# Designing a nanobody against guanyl-specific ribonuclease Sa

The target was bacterial guanyl-specific ribonuclease Sa.

Target sequence: MRGDDRRGDAYPAFLPREAHDVLRRIAAGGPFDHRQDGSTFQNRENRLPKQPRGYYREYTVETPGSDDRGARRIVTGGDPPREYFYSDDHYRSFRRFDLAEGASR

Starting nanobody, numbered sequentially like the target: QVQLQESGGGLVQAGSSLRLACAATGSNFRILVSGWYRQAPGKQRGMVAIIYLSGRTNYADSVKGRFTISRDNAKNTVYLQMNSLKPEDTATYYCHAFTEETRSGLYLLLAYWGQGTQVTVSS

Structure prediction before any mutation:
């Protein structure tokens, strides 16, 4: 054990803090704050690899101070999720990321 | 650190039942989603059944109506009740859990796999 902040190991630095809560809720199966959360992401512009219908799901990541849903999103692939993507520009671009596996003893 | 230990596998005749258990041990953790995957020789590992903390479940089509996933949160144990077993269910069954772990006021989301338990269904 290195003694480092394990949160940094579990989450990529580019994710805003608000994404961490969403990732916990995704892993727990809910509850979510927006009706759109957990709905199918259609991937109509093929910005993500092609997958069967329903493979991708979308989730809102809160933008502090915003009165609307803002542009921050997490998209997952699979159930349970096997792939994670983050967008801060309403699906115009994505960054793929992984969550850490449990450390060996 | 969390450890997953599977039990309940074995050799049974078609039409029989088995109950798998997967116990999670460790400190300062909570299971957010857990379940069972299986892999037969020459095939890819596939989801069998999962249960989320919310209570939502998901099953592979091939096991719907025959298998039931449940959990006992007090024991950190997830169960797979497997009824009407078929030779096609023969596989190594792996427990999987995705946890939230608290360390010094920080939350970590981590995935764990068990070592697997063999289920063999003879005709």
């Amino acid at each position: 054990m290195r003694g480092d902040d394990r949160r940094g190991d579990a989450y990529p630095a580019f994710l805003p803090r608000e994404a961490h809560d969403v990732l916990r809720r995704i892993a727990a199966g809910g509850p979510f704050d927006h009706r759109q959360d957990g709905s199918t992401f259609q991937n109509r512009e093929n910005r993500l690899p092609k997958q069967p219908r329903g493979y991708y799901r979308e989730y809102t990541v809160e933008t502090p101070g915003s009165d609307d849903r803002g542009a921050r999103r997490i998209v997952t692939g699979g159930d349970p999720p096997r792939e994670y993507f983050y967008s801060d520009d309403h699906y115009r671009s994505f960054r793929r990321f992984d969550l850490a596996e449990g450390a060996s003893r | 650190q969390v450890q997953l230990q599977e039990s309940g596998g074995g050799l049974v005749q078609a039409g029989s039942s088995l109950r798998l258990a997967c116990a999670a041990t460790g400190s300062n953790f909570r299971i957010l989603v857990s379940g069972w995957y299986r892999q037969a020789p020459g095939k890819q590992r596939g989801m069998v059944a999962i249960i989320y903390l919310s209570g939502r479940t998901n099953y592979a089509d091939s096991v719907k109506g025959r298998f039931t996933i449940s959990r006992d949160n007090a024991k950190n144990t997830v169960y797979l009740q497997m009824n009407s077993l078929k030779p096609e269910d023969t596989a190594t069954y792996y427990c999987h859990a995705f946890t939230e772990e608290t360390r010094s006021g920080l939350y970590l989301l981590l995935a764990y796999w068990g070592q697997g338990t063999q289920v063999t269904v003879s005709s």

All structures and outcomes described here were computed, with predicted complexes judged at their interface, and none was measured.

## CDR3 and the target's C-terminal loop

Round 1 made the substitution A111Y in the nanobody's CDR3, where Ala111 had formed only a backbone hydrogen bond with target Gly102. As a variant of the starting design, A111Y was predicted to be a much stronger binder, and it became the running best. Tyr111 kept that bond, added another to the backbone of target Ala100, and packed against target Leu99, Ala100 and Glu101. The ring probably covered surface that a methyl group could not reach.

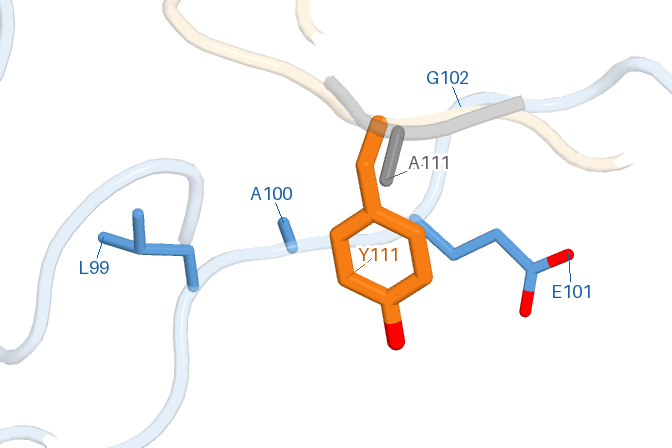
A111Y beside target Leu99, Ala100, Glu101 and Gly102, with the old side chain gray, the new one orange and target residues blue. Here and below, any dashes link polar atoms that lie close in one sampled model; the text goes by what most predictions agree on, which may be fewer bonds.

Round 2 combined L109Y and Y111D. Leu109 had rested against target Tyr11, Leu23, Arg24 and Leu99, and Tyr111 against the target's C-terminal loop. The predicted effect on affinity was strongly detrimental, and the pair was dropped. No reliable binding arrangement emerged. Tyrosine may have crowded the leucine's site, or aspartate may have been repelled by target Glu101.

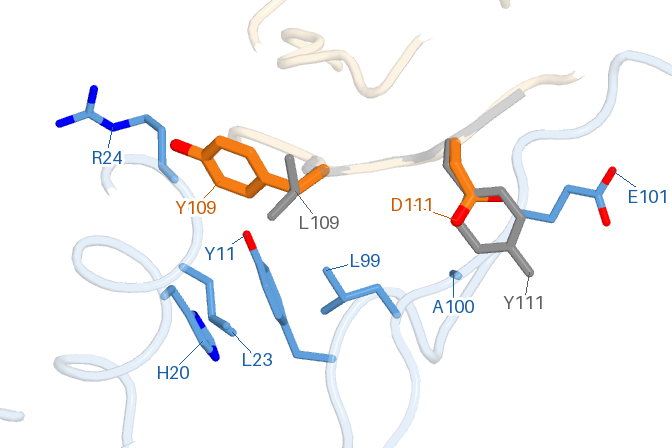
L109Y and Y111D, laid onto the earlier design's pose, near target Tyr11, Leu23, Leu99 and Glu101.

Round 3 introduced R56K, Y111W and Y112T. Arg56, in CDR2, had formed a salt bridge with target Asp79, while Tyr111 and Tyr112 had lain along target residues 99 to 102. Engineered into the running best, these substitutions greatly loosened predicted binding and were discarded. The complex could not be modelled with confidence, and the loss could not be traced to any one change.

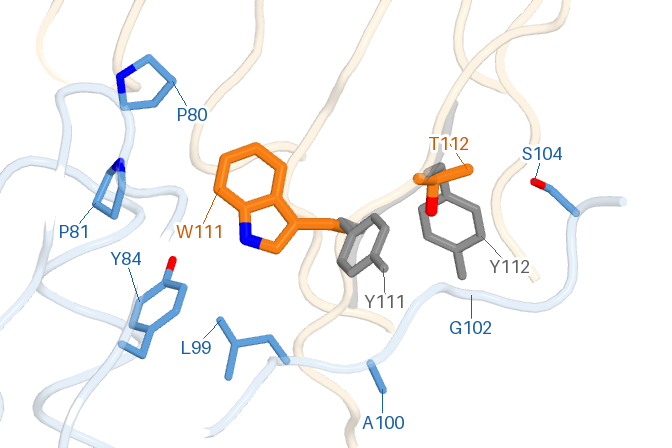
Y111W and Y112T, overlaid on the earlier design's pose, with target Tyr84, Leu99, Ala100 and Gly102.

## CDR1 and the helix around target Ala27

Round 4 tested L32Y alone. Leu32, in CDR1, had packed against target Arg24, Ala27 and Ala28. The variant was predicted to be a far weaker binder than the running best, so leucine stayed. Tyr32 touched the same residues, but contacts shifted elsewhere: Asn58 lost its hydrogen bond to the backbone of target Asp79, and Leu109 left target Tyr11. The larger ring may have disturbed how the nanobody sat on the helix.

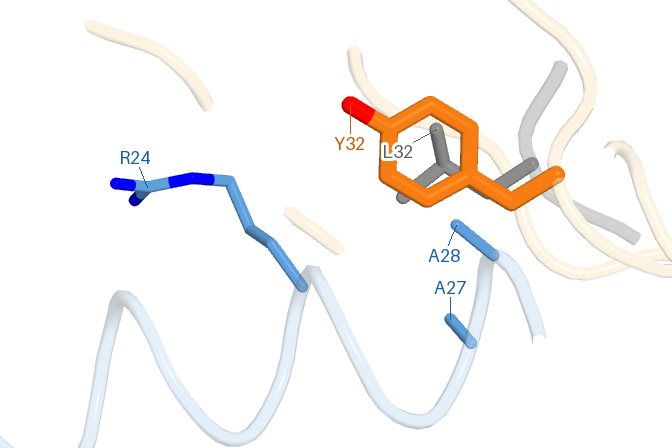
L32Y against target Arg24, Ala27 and Ala28.

Round 5 paired V33N in CDR1 with F98Q in CDR3. Val33 had touched target Ala27, and Phe98 target Leu99. The expected effect on affinity was beneficial, and both were carried forward. Asn33 formed a hydrogen bond to the backbone of target Ala27, and Gln98 packed against the same residue. Nanobody Ser54 also gained a bond to the backbone of target Gly29, although several contacts with target Asp79, including the salt bridge, disappeared. Satisfying backbone groups near the helix end plausibly outweighed these losses, but neither substitution was tested alone.

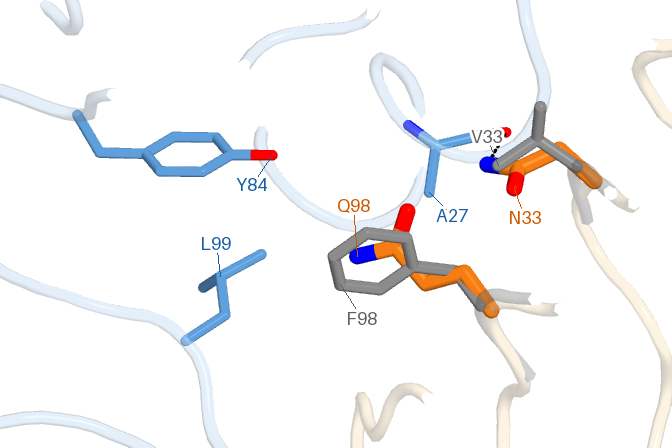
V33N and F98Q near target Ala27, Tyr84 and Leu99.

## CDR3 and the surface around target Leu23 and Leu99

Round 6 made L108I and L109D. Leu108 had contacted target Ala10, and Leu109 target Tyr11, Leu23 and Leu99. In the running best, the pair loosened modelled binding severely, and it was not kept. The prediction gave no dependable pose. Burying a carboxylate among largely nonpolar side chains is costly, which made Asp109 the likelier cause.

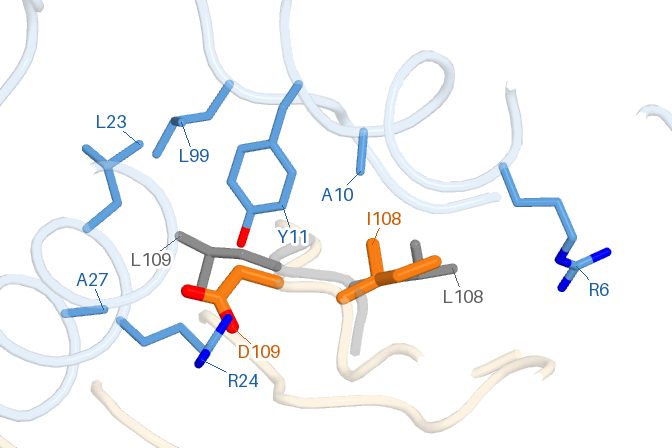
L108I and L109D, placed on the earlier design's pose, beside target Ala10, Tyr11, Leu23 and Leu99.

Round 7 combined L109F and Y111S, replacing two side chains that had both touched target Leu99. This variant was computed to be a much weaker binder and was set aside. Phe109 touched target Ala27 and Leu99 but no longer Tyr11 or Leu23, suggesting that a ring fitted the site less well than leucine. Ser111 retained only the backbone bond to target Gly102, as the original alanine had, so the gain from round 1 was probably undone.

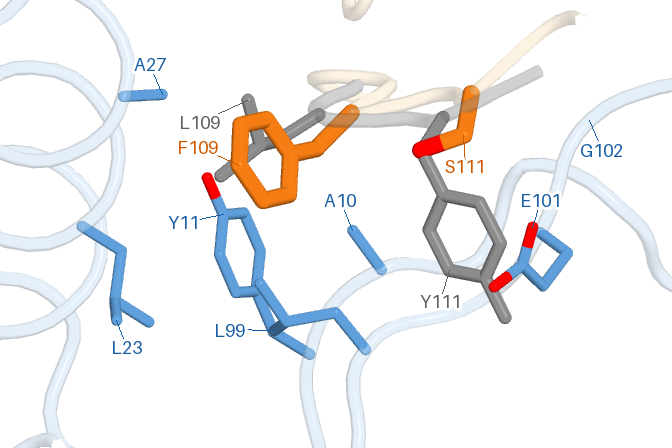
L109F and Y111S with target Tyr11, Leu23, Ala27, Leu99 and Gly102.

Round 8 paired E100Y with Y111D. Nanobody Glu100 had formed a salt bridge with target Arg24, and Tyr111 had covered target Leu99, Ala100 and Glu101. The computed effect on affinity was highly detrimental, leaving the running best unchanged. Tyr100 still packed against target Arg24 but could not pair with its charge, and Asp111 kept only the bond to target Gly102. Renewed contacts with target Asp79 apparently could not compensate.

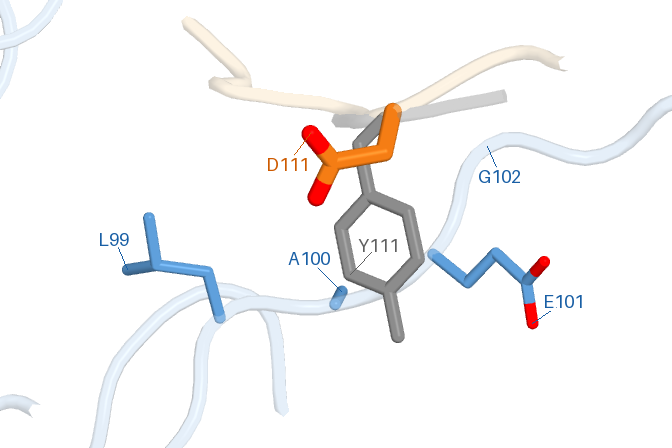
Y111D beside target Leu99, Ala100, Glu101 and Gly102.

## CDR2 and the loops at target Gly29 and Asp79

Round 9 tested R56Y alone. In the running best, Arg56 only grazed target Gly29. The substitution was predicted to preserve binding at about the same level, and it was not adopted. Tyr56 merely brushed target Asp79, so one marginal contact seemed to have replaced another.

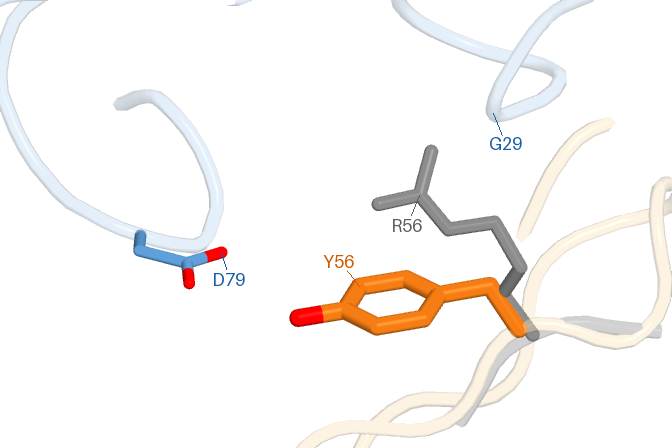
R56Y near target Gly29 and Asp79.

Round 10 introduced Y52P and L53F. Tyr52 had lain across target Ala27, Ala28 and Gly29, while Leu53 had packed against target Ala28 and bonded to its backbone. The variant was predicted to be a weaker binder, and the running best stood. Phe53 kept the leucine's contacts, but Pro52 scarcely reached the target, and Ser54 lost its bond to target Gly29. Removal of the ring at position 52 was the more likely explanation.

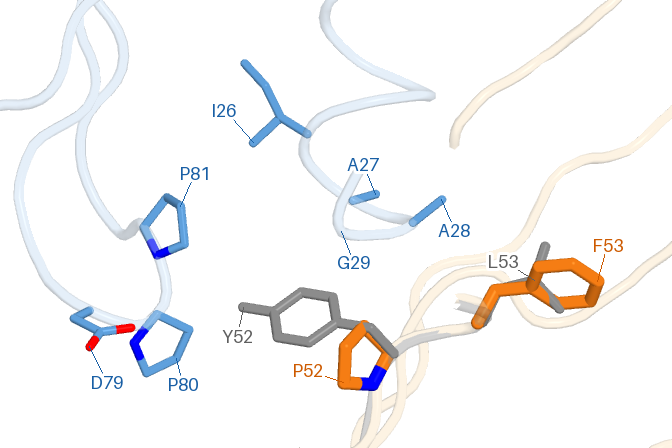
Y52P and L53F beside target Ala27, Ala28, Gly29 and Pro80.

Round 11 combined Y52L and Y111W, replacing the tyrosines that had covered target residues 27 to 29 and 99 to 101. The expected effect on affinity was strongly detrimental, and both tyrosines were retained. No trustworthy complex was obtained. Tryptophan, also present in round 3, may have been too bulky at position 111, although leucine could equally have fitted poorly at 52.

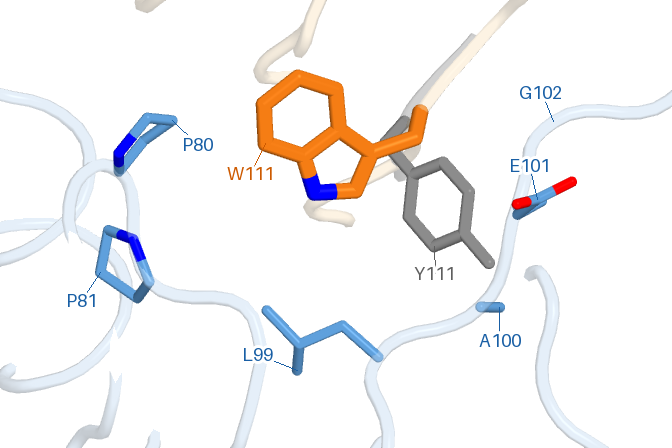
Y111W with target Leu99, Ala100, Glu101 and Gly102.

Round 12 made I50L in CDR2 and Y112W in CDR3. Ile50 had touched target Pro80, and Tyr112 target Gly102 and Ser104. Engineered into the running best, the pair left predicted binding essentially unchanged and was not carried forward. Leu50 still met target Pro80, while Trp112 lay against target Gly102 and Ala103. Each probably did much the same job as its predecessor.

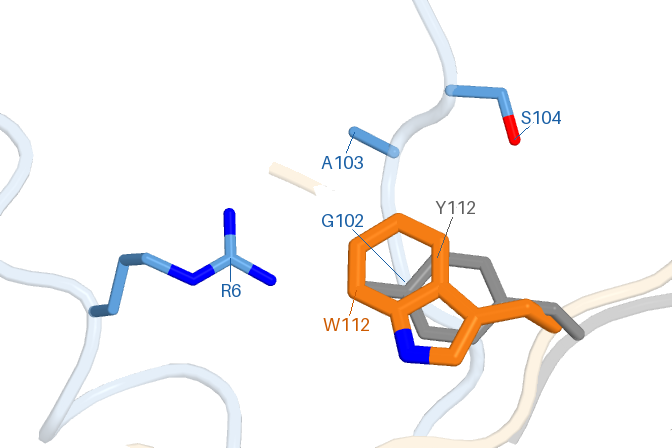
Y112W near target Gly102, Ala103 and Ser104.

## Contacts across the three CDRs

Round 13 brought together L32P, L53F and R103K. Leu32 had packed against target Ala27 and Ala28, Leu53 had contacted target Ala28, and Arg103 had no consistent partner. The variant was modelled as a far weaker binder and was rejected. Its position on the target was uncertain. Since Phe53 had kept its contacts in round 10, distortion of CDR1 by proline was a plausible cause.

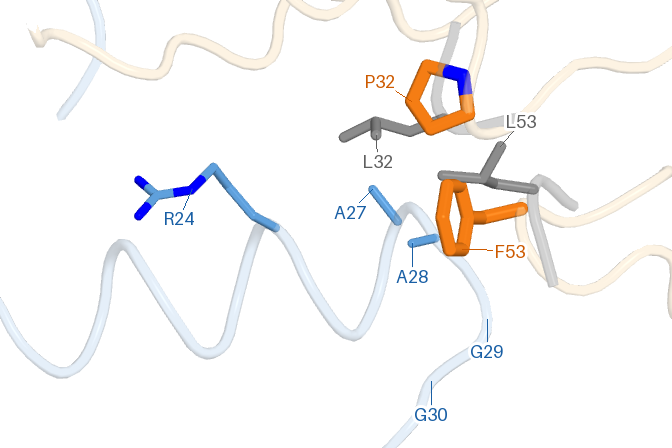
L32P and L53F, superimposed on the earlier design's pose, near target Arg24, Ala27, Ala28 and Gly29.

Round 14 paired R56N with L110P. Arg56 had lightly touched target Gly29, and Leu110 had packed against target Ala100 and Gly102. The predicted effect on affinity was detrimental, so neither was kept. Asn56 remained peripheral, whereas Pro110 made only glancing contact with the target's C-terminal loop, and nanobody Met47 lost contact with target Pro80. Given the tolerance of position 56 in round 9, the lost leucine packing probably mattered more.

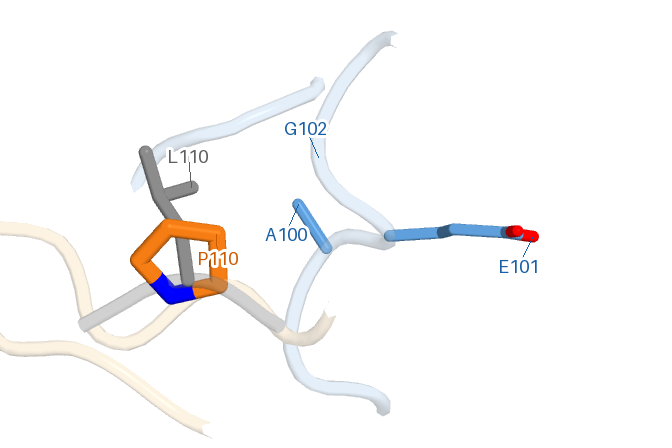
L110P beside target Ala100, Glu101 and Gly102.

Round 15 made L32I and Y112I. Leu32 had rested on target Ala27 and Ala28, and Tyr112 on target Gly102 and Ser104. In the running best, these substitutions sharply loosened predicted binding and were discarded. Ile32 kept both partners and Ile112 kept target Gly102, but Ser54, Gln98 and Leu109 each lost packing. The small local changes did not readily explain so large an effect.

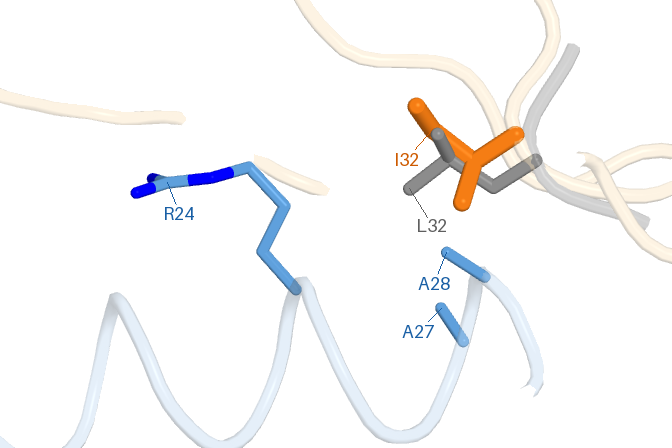
L32I against target Arg24, Ala27 and Ala28.

Round 16 combined Y52F, Y107R and Y111F. Tyr52 had covered target Ala27, Ala28 and Gly29, Tyr107 had only skimmed target Tyr11, and Tyr111 had lain along the target's C-terminal loop. This variant was predicted to be a stronger binder and became the running best. Both phenylalanines kept the tyrosines' contacts, suggesting that the hydroxyl groups were dispensable, and Phe52 also reached target Pro80. Arg107 packed against target Arg24 despite their like charges, and its backbone formed hydrogen bonds with target Tyr11 and Arg24. The salt bridge from Arg56 to target Asp79 also returned. No single substitution could be credited with the gain.

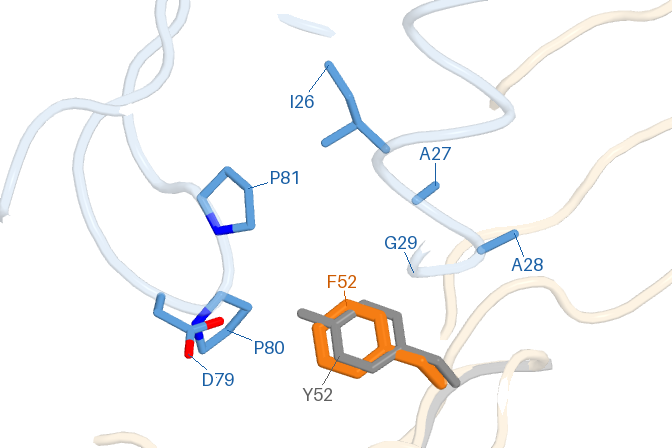
Y52F with target Ala27, Ala28, Gly29 and Pro80.

## What the target asks of a binder

The best design overall came from round 16 and differed from the start by V33N, Y52F, F98Q, Y107R and A111F. It was predicted to bind far better than the starting nanobody, with a confidently modelled interface.

Final sequence: QVQLQESGGGLVQAGSSLRLACAATGSNFRILNSGWYRQAPGKQRGMVAIIFLSGRTNYADSVKGRFTISRDNAKNTVYLQMNSLKPEDTATYYCHAQTEETRSGLRLLLFYWGQGTQVTVSS

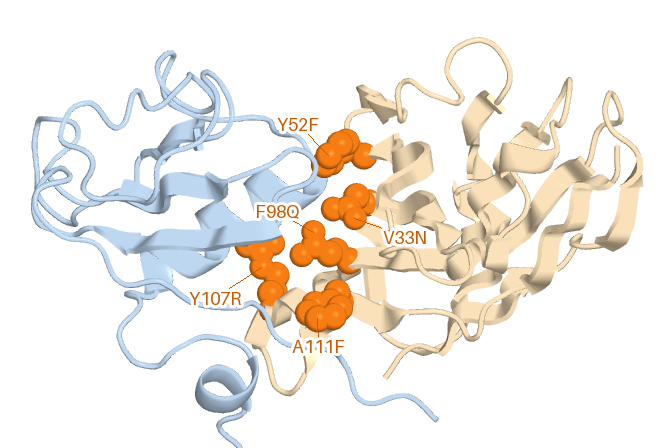
The whole final complex, with the target pale blue, the nanobody pale orange and the side chains that differ from the start as orange spheres.

Along the target's C-terminal loop, the predictions favored tyrosine or phenylalanine at nanobody position 111, covering target Leu99 to Glu101 and pairing its backbone with target Ala100 and Gly102. Beside it, they favored leucine at 110 and an aromatic residue at 112. Leucine at 109 suited the largely nonpolar patch of target Tyr11, Leu23 and Leu99.

At the target's helix, they favored leucine at nanobody position 32, tyrosine or phenylalanine at 52, and hydrogen bonds from positions 33, 53 and 54 to the backbone of target Ala27 to Gly29. The best design also carried Gln98 against target Ala27, and both Glu100 and Arg107 against target Arg24. Position 56 appeared more permissive, and position 50 accepted leucine as well as isoleucine.

The predictions argued against tyrosine at 32, aspartate or aromatic rings at 109, small, acidic or tryptophan side chains at 111, and proline at 32, 52 or 110. Most of these were tried only alongside other changes, so the firmest lessons were the predicted benefit of tyrosine over alanine at 111 and of leucine over tyrosine at 32.